This site asks an antibody to solve two chemical problems at once. Its lysines and glutamates are costly to take out of water without polar partners, yet they sit among prolines and a tyrosine that offer nonpolar surface. The patch spans helices and adjoining loops of UDP-N-acetylmuramoyl-L-alanyl-D-glutamate--2,6-diaminopimelate ligase from a bioreactor metagenome.

Target sequence, possibly a single domain: MLKAKPMVVIDGAHNIDGIKSLKNSISTYFKYNKFILIMGILSDKQVDDMVKVITPEASNIITVTPPSYRAENSSGLVEIIKKYNPNCEAIENYKEAYGKALSYANENDLILICGSLYMVGEMRKVVRNQ

Starting antibody Fv: VH: EVQLQESGPSLVKPSQTLSLTCSVTGDSVTDVVWSWIRKFPGNKLEYMGYITPKGRTQYHPSLKSRISITRDTSKNQYYLQLNSVTTEDTATYYCARGVIDYWGQGTSVTVSS VL: DIVLTQSPATLSVTPGDSVSLSCRASQSVNKQVHWYQQKSHESPRLLIKYASKRASGIPSRFSGSGSGTDFTLSINSVETEDFGMYFCQQTYTALITFGGGTKLEIK

Here is the predicted structure of the unmutated complex.
């Protein structure tokens, strides 16, 4: 029987409706033990609401800064996330962030990467080159 | 505004269980992280643990075998239980929002025969 | 565990003096250090979050700096209401820890 590598899901969810839909989708269509979240989003009024929806269930959270001047800084995002899940760290290098997520994950776990389309595009390259 | 009030016994005998309640007003025990901290004689602070909006807990490793943090969402309260206490558990106990932006008033607990 | 070492343990000053309180971490905690003030018979209150951000309502004479392992709380022109205990805290790891405290007292 062939074992799957840890599932890696990349999604461009970057607003409250997208985050809610993503949360429902992973609950409905994926079976996993725990999930590790990599998140990089643009600054806006919905950041706190989005974080409240998706972060409490994550085992580990890694924040990254999208390549945009409108980006929520990864350290500022950590401050918001720690209101709902203290197990959160900022890692600016995308390859290092993915490597750290892999170190937390077992083969039956989920790595979820979500946020701005620019960050998602770069992370897709990182995941494929590993 | 957010207010936190600790309640429970001020004196507990060695080997008994210490049970404390935090009553929360102005916020919900399911909206953010809620914490317990204690301050020993001599001004040493120890972060004891927290409970998340989903009810996950994390405890200080030295307390893990004896500590429990729980909540009652209908009363908007959360609780500390510390089993098998010794005189070294004598401290002022605080509940707190987050990690940390609001502290309770503190309740002094003495463990003595 | 990340150990936070505060120095000095006690600092005796006259109102109007400017002071610096040190907090050193046993390993890097990035900027995830917070400072609390506790006056006699009161609960702690948050002064500085994330090394350098003043909490709401905190006077501008309080400031913080540092990153990595070395952090400083500065009080420009100490006022009589500033005497008490000062604690640093790190939240970089899930096992949150505090420093041993610095007592700021009148000379």
């Amino acid at each position: 029987m062939l074992k799957a590598k840890p599932m890696v899901v990349i999604d461009g969810a970057h607003n409250i409706d997208g985050i809610k839909s993503l949360k429902n989708s992973i609950s409905t269509y994926f079976k996993y033990n725990k999930f590790i979240l990599i998140m990089g989003i643009l600054s806006d009024k919905q950041v706190d609401d989005m974080v409240k929806v998706i972060t409490p269930e994550a085992s580990n959270i890694i924040t990254v800064t999208p390549p945009s001047y409108r980006a929520e800084n990864s350290s500022g995002l950590v401050e918001i996330i720690k209101k709902y899940n203290p197990n959160c760290e900022a890692i600016e290098n995308y390859k290092e962030a993915y490597g750290k997520a892999l170190s937390y994950a077992n083969e039956n776990d989920l790595i979820l990467i979500c946020g701005s389309l620019y960050m998602v595009g770069e992370m897709r390259k990182v995941v494929r080159n590993q | 505004e957010v207010q936190l009030q600790e309640s429970g016994p001020s004196l507990v005998k060695p080997s008994q269980t210490l049970s404390l309640t935090c009553s929360v007003t102005g916020d919900s025990v399911t909206d953010v992280v809620w914490s317990w901290i204690r301050k020993f004689p001599g001004n040493k602070l120890e972060y004891m643990g927290y409970i998340t909006p989903k009810g996950r807990t994390q405890y200080h490793p030295s307390l893990k075998s004896r500590i429990s943090i729980t909540r009652d969402t209908s009363k908007n309260q959360y609780y500390l239980q510390l089993n098998s206490v010794t005189t070294e558990d004598t401290a002022t106990y605080y509940c707190a929002r987050g990690v940390i932006d609001y502290w309770g008033q503190g309740t002094s607990v003495t463990v003595s025969s | 565990d990340i150990v936070l070492t505060q120095s000095p343990a006690t600092l005796s000053v006259t109102p109007g003096d400017s002071v610096s309180l040190s907090c050193r971490a046993s390993q890097s905690v990035n900027k995830q250090v917070h400072w609390y003030q506790q006056k006699s018979h009161e609960s702690p209150r948050l002064l500085i979050k994330y090394a350098s951000k003043r909490a709401s309502g905190i006077p501008s004479r309080f400031s913080g700096s540092g990153s990595g392992t070395d952090f400083t709380l500065s009080i420009n022109s100490v006022e009589t209401e500033d005497f008490g205990m000062y604690f640093c805290q790190q939240t970089y790891t899930a096992l949150i820890t505090f420093g041993g405290g610095t007592k700021l007292e009148i000379k």

All structures here were modelled, and every effect on binding was predicted from them rather than measured. Numbering runs sequentially along each chain, with no antibody scheme applied. Each design was made from and compared with the best one so far, the parent sequence.

## Design 1: heavy-chain V33L and R56Q

Heavy-chain V33L with R56Q yielded a binder predicted to grip the target far less firmly than the parent sequence. V33, in CDR-H1, had made a backbone-to-backbone hydrogen bond with target K83 and nestled against K83, Y84 and P86. R56, in CDR-H2, had only grazed target P56 through S59. The variant could not be placed reliably on the target, so the contacts cannot show which mutation was responsible. Both were dropped.

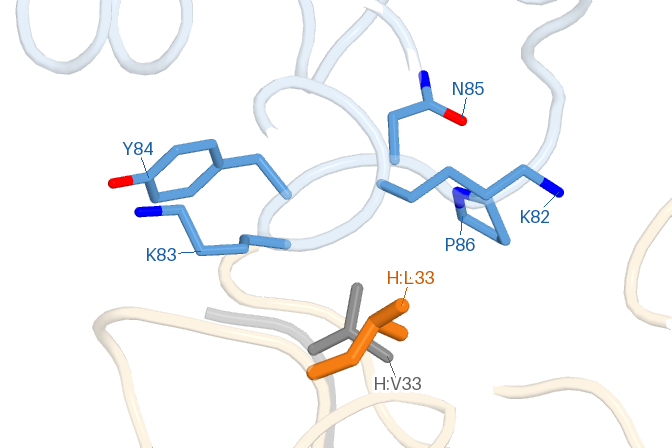
Heavy-chain V33L, with the old side chain gray, the new one orange and target K82 through P86 blue. Each close-up shows one of several predicted models, with close polar atoms joined by dashes; the description keeps to bonds found in a majority of the models.

## Design 2: light-chain Y50R

The short version for light-chain Y50R: likely much worse binding. This CDR-L2 tyrosine had rested against target E79, which already formed salt bridges with light-chain K49 and K53. A third positive charge may have crowded those lysines, but without a trustworthy modelled pose that remained a guess. The tyrosine stayed.

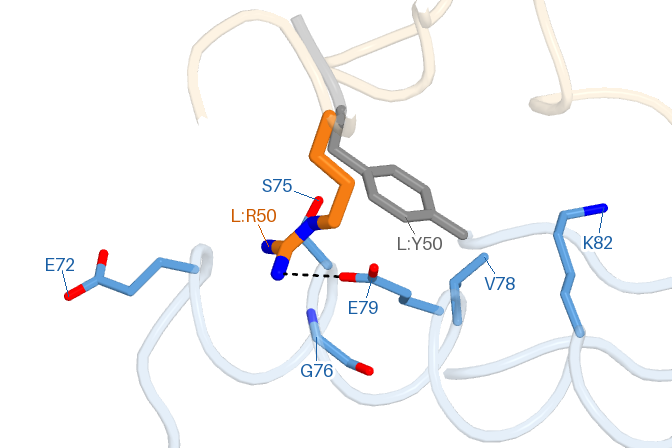
Light-chain Y50R beside target S75, V78, E79 and K82.

## Design 3: heavy-chain P53I

Given heavy-chain P53I, the variant was expected to surpass the parent sequence in binding. The CDR-H2 proline had lain against target P56 and Y84. Isoleucine kept both contacts and also reached target K52, although heavy-chain V32 lost its contact with Y84. Lysine has a long hydrocarbon stem, so extra nonpolar packing plausibly explains the gain. P53I was carried forward.

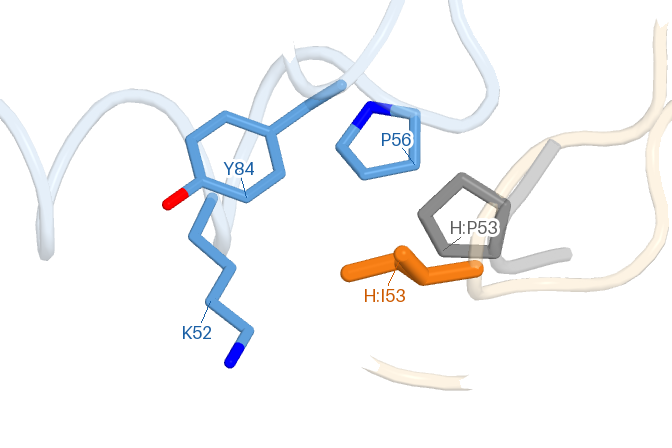
Heavy-chain P53I with target K52, P56 and Y84.

## Design 4: heavy-chain V33Y and light-chain K49R

After heavy-chain V33Y and light-chain K49R, the binder showed a predicted loss in affinity. Y33 still touched target Y84 and P86 but gave up both the packing and the backbone hydrogen bond with K83. In the light-chain framework, R49 kept the positive charge yet lost the salt bridge to target E79.

Elsewhere, heavy-chain Y50 gained a hydrogen bond to target N87, and light-chain A94 replaced heavy-chain V99 against target P86. That apparently did not compensate. Either mutation could have caused the loss, and neither was kept.

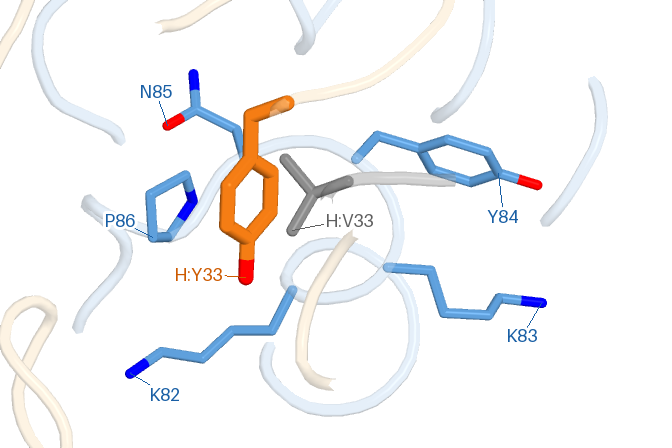
Heavy-chain V33Y near target K83, Y84 and P86.

## Design 5: heavy-chain D31T and Y50N

In the heavy-chain D31T and Y50N variant, modelled recognition of the target was poorer than in the parent sequence. D31, in CDR-H1, had formed a salt bridge with target K52, whereas neutral threonine only brushed K52 and Y84. Y50, in CDR-H2, had hydrogen-bonded to target N85 and leaned on P86, and the shorter asparagine retained only the P86 contact. With a polar interaction lost at each site, the blame could not be divided. Both mutations were discarded.

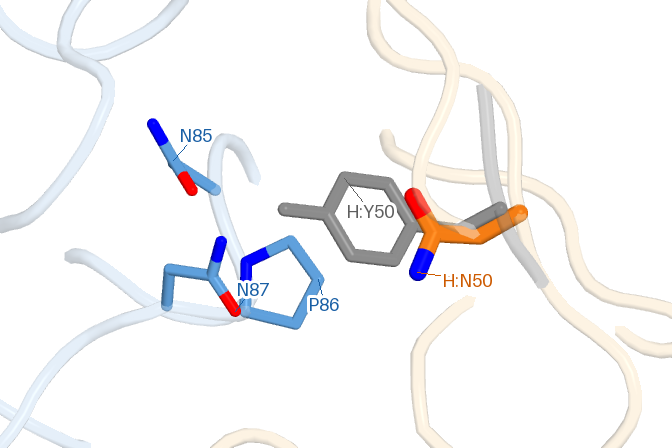
Heavy-chain Y50N with target N85, P86 and N87.

## Design 6: heavy-chain D31E

Heavy-chain D31E yielded a binder computed to hold the target about as firmly as the parent sequence. Glutamate preserved the salt bridge to target K52, suggesting that the flexible lysine could accommodate an acid one methylene longer. D31 was retained.

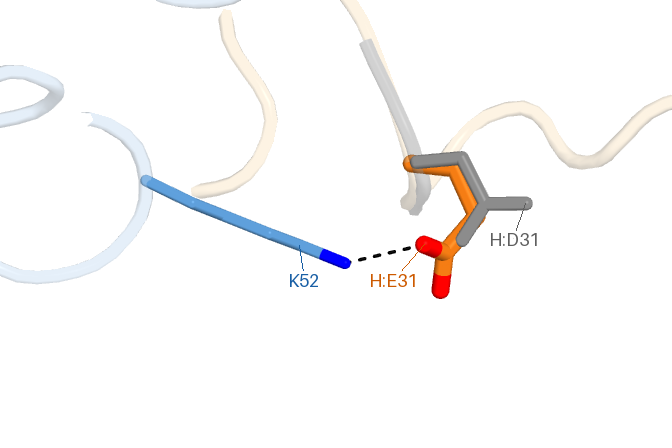
Heavy-chain D31E and target K52.

## Design 7: light-chain Y50N

The short version for light-chain Y50N: likely worse binding. Asparagine sat against target E79 as tyrosine had, so the contacts alone did not explain the drop. A small amide may simply cover less surface than an aromatic ring. The parent sequence was unchanged.

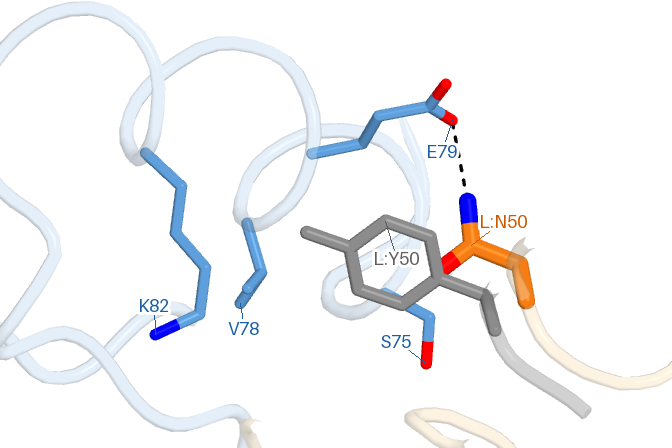
Light-chain Y50N alongside target S75, V78, E79 and K82.

## Design 8: heavy-chain T52N and light-chain Q32E

Given heavy-chain T52N and light-chain Q32E, the variant was expected to bind better than the parent sequence. T52, in CDR-H2, had scarcely reached target P56 and Y84, while asparagine hydrogen-bonded to the backbone of both. In CDR-L1, Q32E turned a hydrogen bond with target K82 into a salt bridge, adding a complementary charge with almost no change in shape. Either could have supplied the gain, and the two were carried forward together.

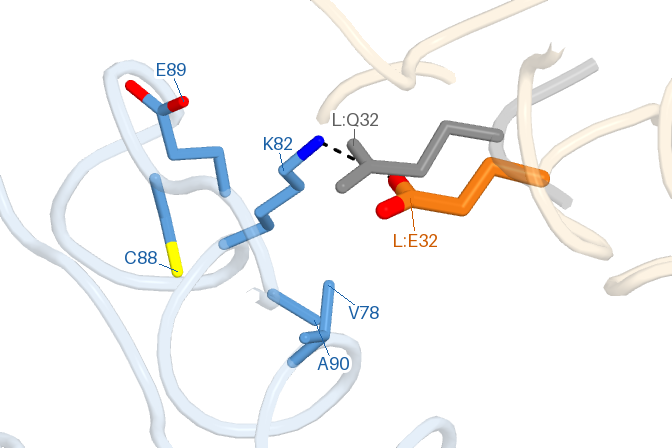
Light-chain Q32E with target V78, K82, C88 and A90.

## Design 9: heavy-chain D31N

After heavy-chain D31N, predicted affinity was roughly level with that of the parent sequence. In the model of this parent, D31 only skimmed target K52 and Y84, and asparagine did likewise. With no salt bridge to lose, removing the charge apparently cost little. D31 stayed.

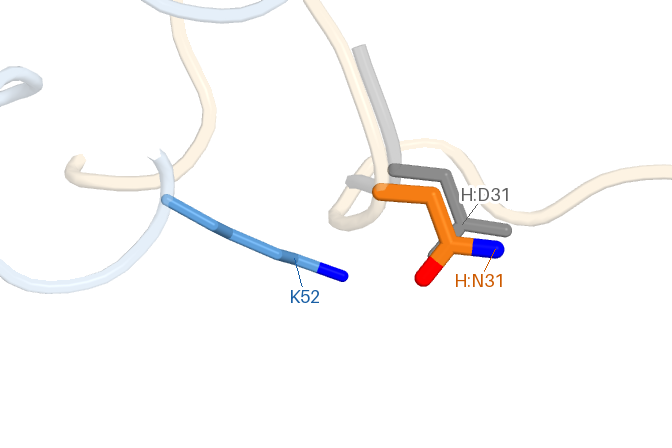
Heavy-chain D31N next to target K52.

## Design 10: heavy-chain V33I and R56L

In the heavy-chain V33I and R56L variant, predicted recognition improved over the parent sequence. Isoleucine, beta-branched like valine but one carbon larger, preserved the backbone hydrogen bond to target K83 and the packing with K83, Y84 and P86. L56 settled against target E57, where arginine had made only marginal contact.

The surroundings shifted too. Heavy-chain Y50 and Q58 gained hydrogen bonds to target N87, and light-chain A94 took over from heavy-chain V99 at target P86. Heavy-chain N52 lost its bond to the backbone of target Y84 but kept the one to P56. Both mutations entered the parent sequence, with their separate contributions unresolved.

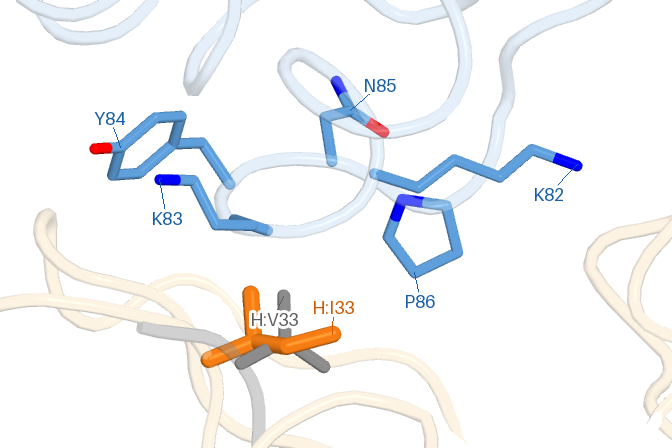
Heavy-chain V33I beside target K83, Y84 and P86.

## Design 11: light-chain K49N and Y50H

Light-chain K49N with Y50H yielded a binder predicted to grip about as firmly as the parent sequence. N49 lost the salt bridge to target E79 and hardly reached it, while histidine kept a ring against that glutamate. Light-chain Y92 gained a backbone hydrogen bond to target K82. The new bond may have offset the loss, or the K49 bridge may have mattered little. Neither mutation was adopted.

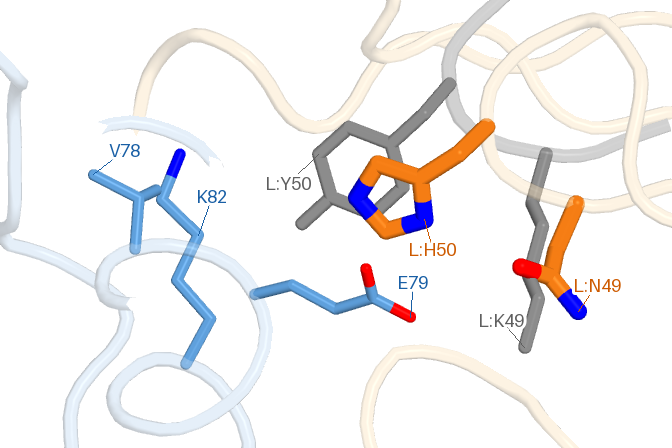
Light-chain Y50H and K49N with target V78, E79 and K82.

## Design 12: heavy-chain N52L

The short version for heavy-chain N52L: likely far worse binding. Leucine is close to asparagine in size, but its side chain cannot hydrogen-bond to the backbone of target P56, and it made only glancing contact with P56, Y84, N85 and P86. Heavy-chain Y50 also lost its bond to target N87, and heavy-chain K54 came away from target P56 and E57. This suggested that the amide helped seat CDR-H2 as a whole. N52 was kept.

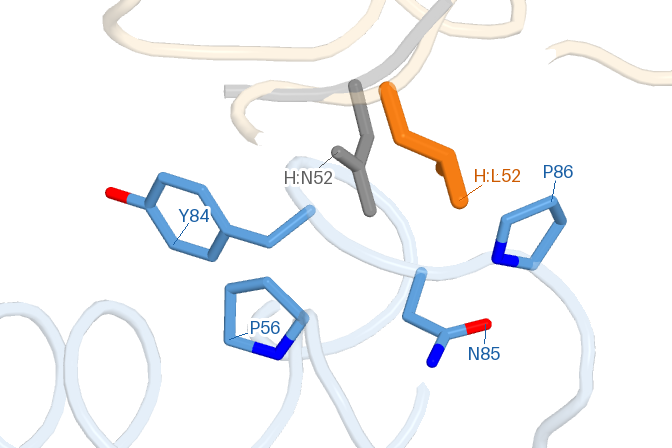
Heavy-chain N52L among target P56, Y84, N85 and P86.

## Design 13: heavy-chain I33A

Given heavy-chain I33A, the variant was expected to fall short of the parent sequence in binding. Alanine retained the backbone hydrogen bond to target K83 and the contact with P86, but no longer packed against K83 or Y84. At target N87, heavy-chain Q58 lost its hydrogen bond and heavy-chain Y50 switched to the backbone. Heavy-chain V99 replaced light-chain A94 at target P86. Side-chain bulk therefore seemed to matter in addition to the backbone bond, and I33 stayed.

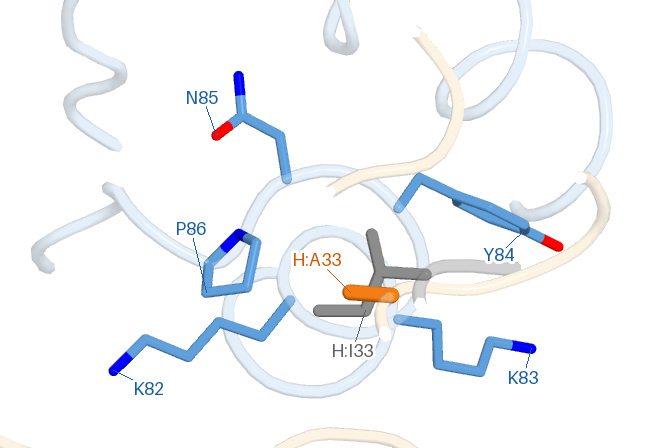
Heavy-chain I33A with target K83, Y84 and P86.

## Design 14: heavy-chain N52V

After heavy-chain N52V, the binder showed a large predicted loss in affinity. Valine gave up the hydrogen bond to the backbone of target P56 and merely grazed P56 and Y84. Also lost were the contacts of heavy-chain K54 with target P56, heavy-chain Q58 with target N87, and light-chain A94 with target P86. Nonpolar residues of two sizes had now fared similarly, pointing to the missing amide as the likely cause. The mutation was rejected.

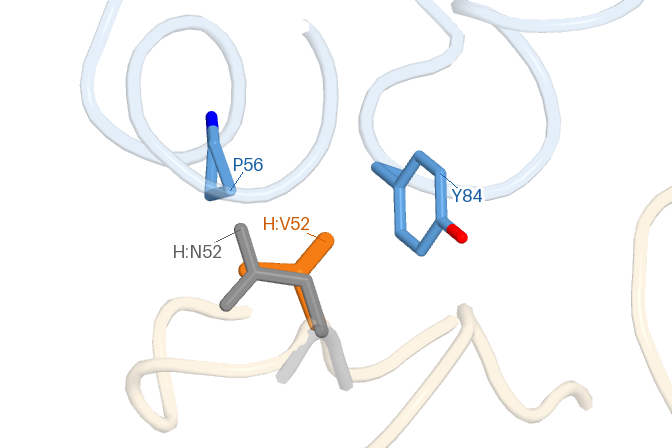
Heavy-chain N52V near target P56 and Y84.

## What the predictions favor

The best overall was design 10, predicted to bind far better than the starting antibody, with a confidently modelled interface. It carried heavy-chain V33I, T52N, P53I and R56L, plus light-chain Q32E.

Final sequence: VH: EVQLQESGPSLVKPSQTLSLTCSVTGDSVTDVIWSWIRKFPGNKLEYMGYINIKGLTQYHPSLKSRISITRDTSKNQYYLQLNSVTTEDTATYYCARGVIDYWGQGTSVTVSS VL: DIVLTQSPATLSVTPGDSVSLSCRASQSVNKEVHWYQQKSHESPRLLIKYASKRASGIPSRFSGSGSGTDFTLSINSVETEDFGMYFCQQTYTALITFGGGTKLEIK

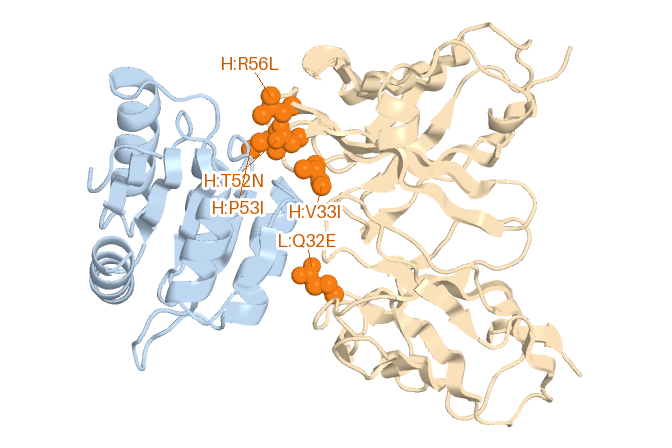
The whole final complex, with the target pale blue, the binder pale orange and side chains that differ from the start as orange spheres.

On the heavy-chain side, the predictions favor a beta-branched hydrophobic residue at position 33, covering target K83, Y84 and P86 while its backbone bonds to K83. They favor asparagine at 52 to engage the backbone of target P56, and isoleucine at 53 to span target K52, P56 and Y84. Heavy-chain Y50 and Q58 supported this core at target N87, as did heavy-chain L56 at target E57. Heavy-chain position 31 was more forgiving, accepting glutamate or asparagine.

On the light-chain side, the favored arrangement has a ring at position 50 against target E79, with lysine nearby, and an acid at 32 facing target K82, although that acid was never tested alone.

The clearest things to avoid are leucine or valine at heavy-chain 52, alanine at heavy-chain 33, and arginine or asparagine at light-chain 50. Leucine and tyrosine at heavy-chain 33 are also suspect, though each was tried only alongside another mutation.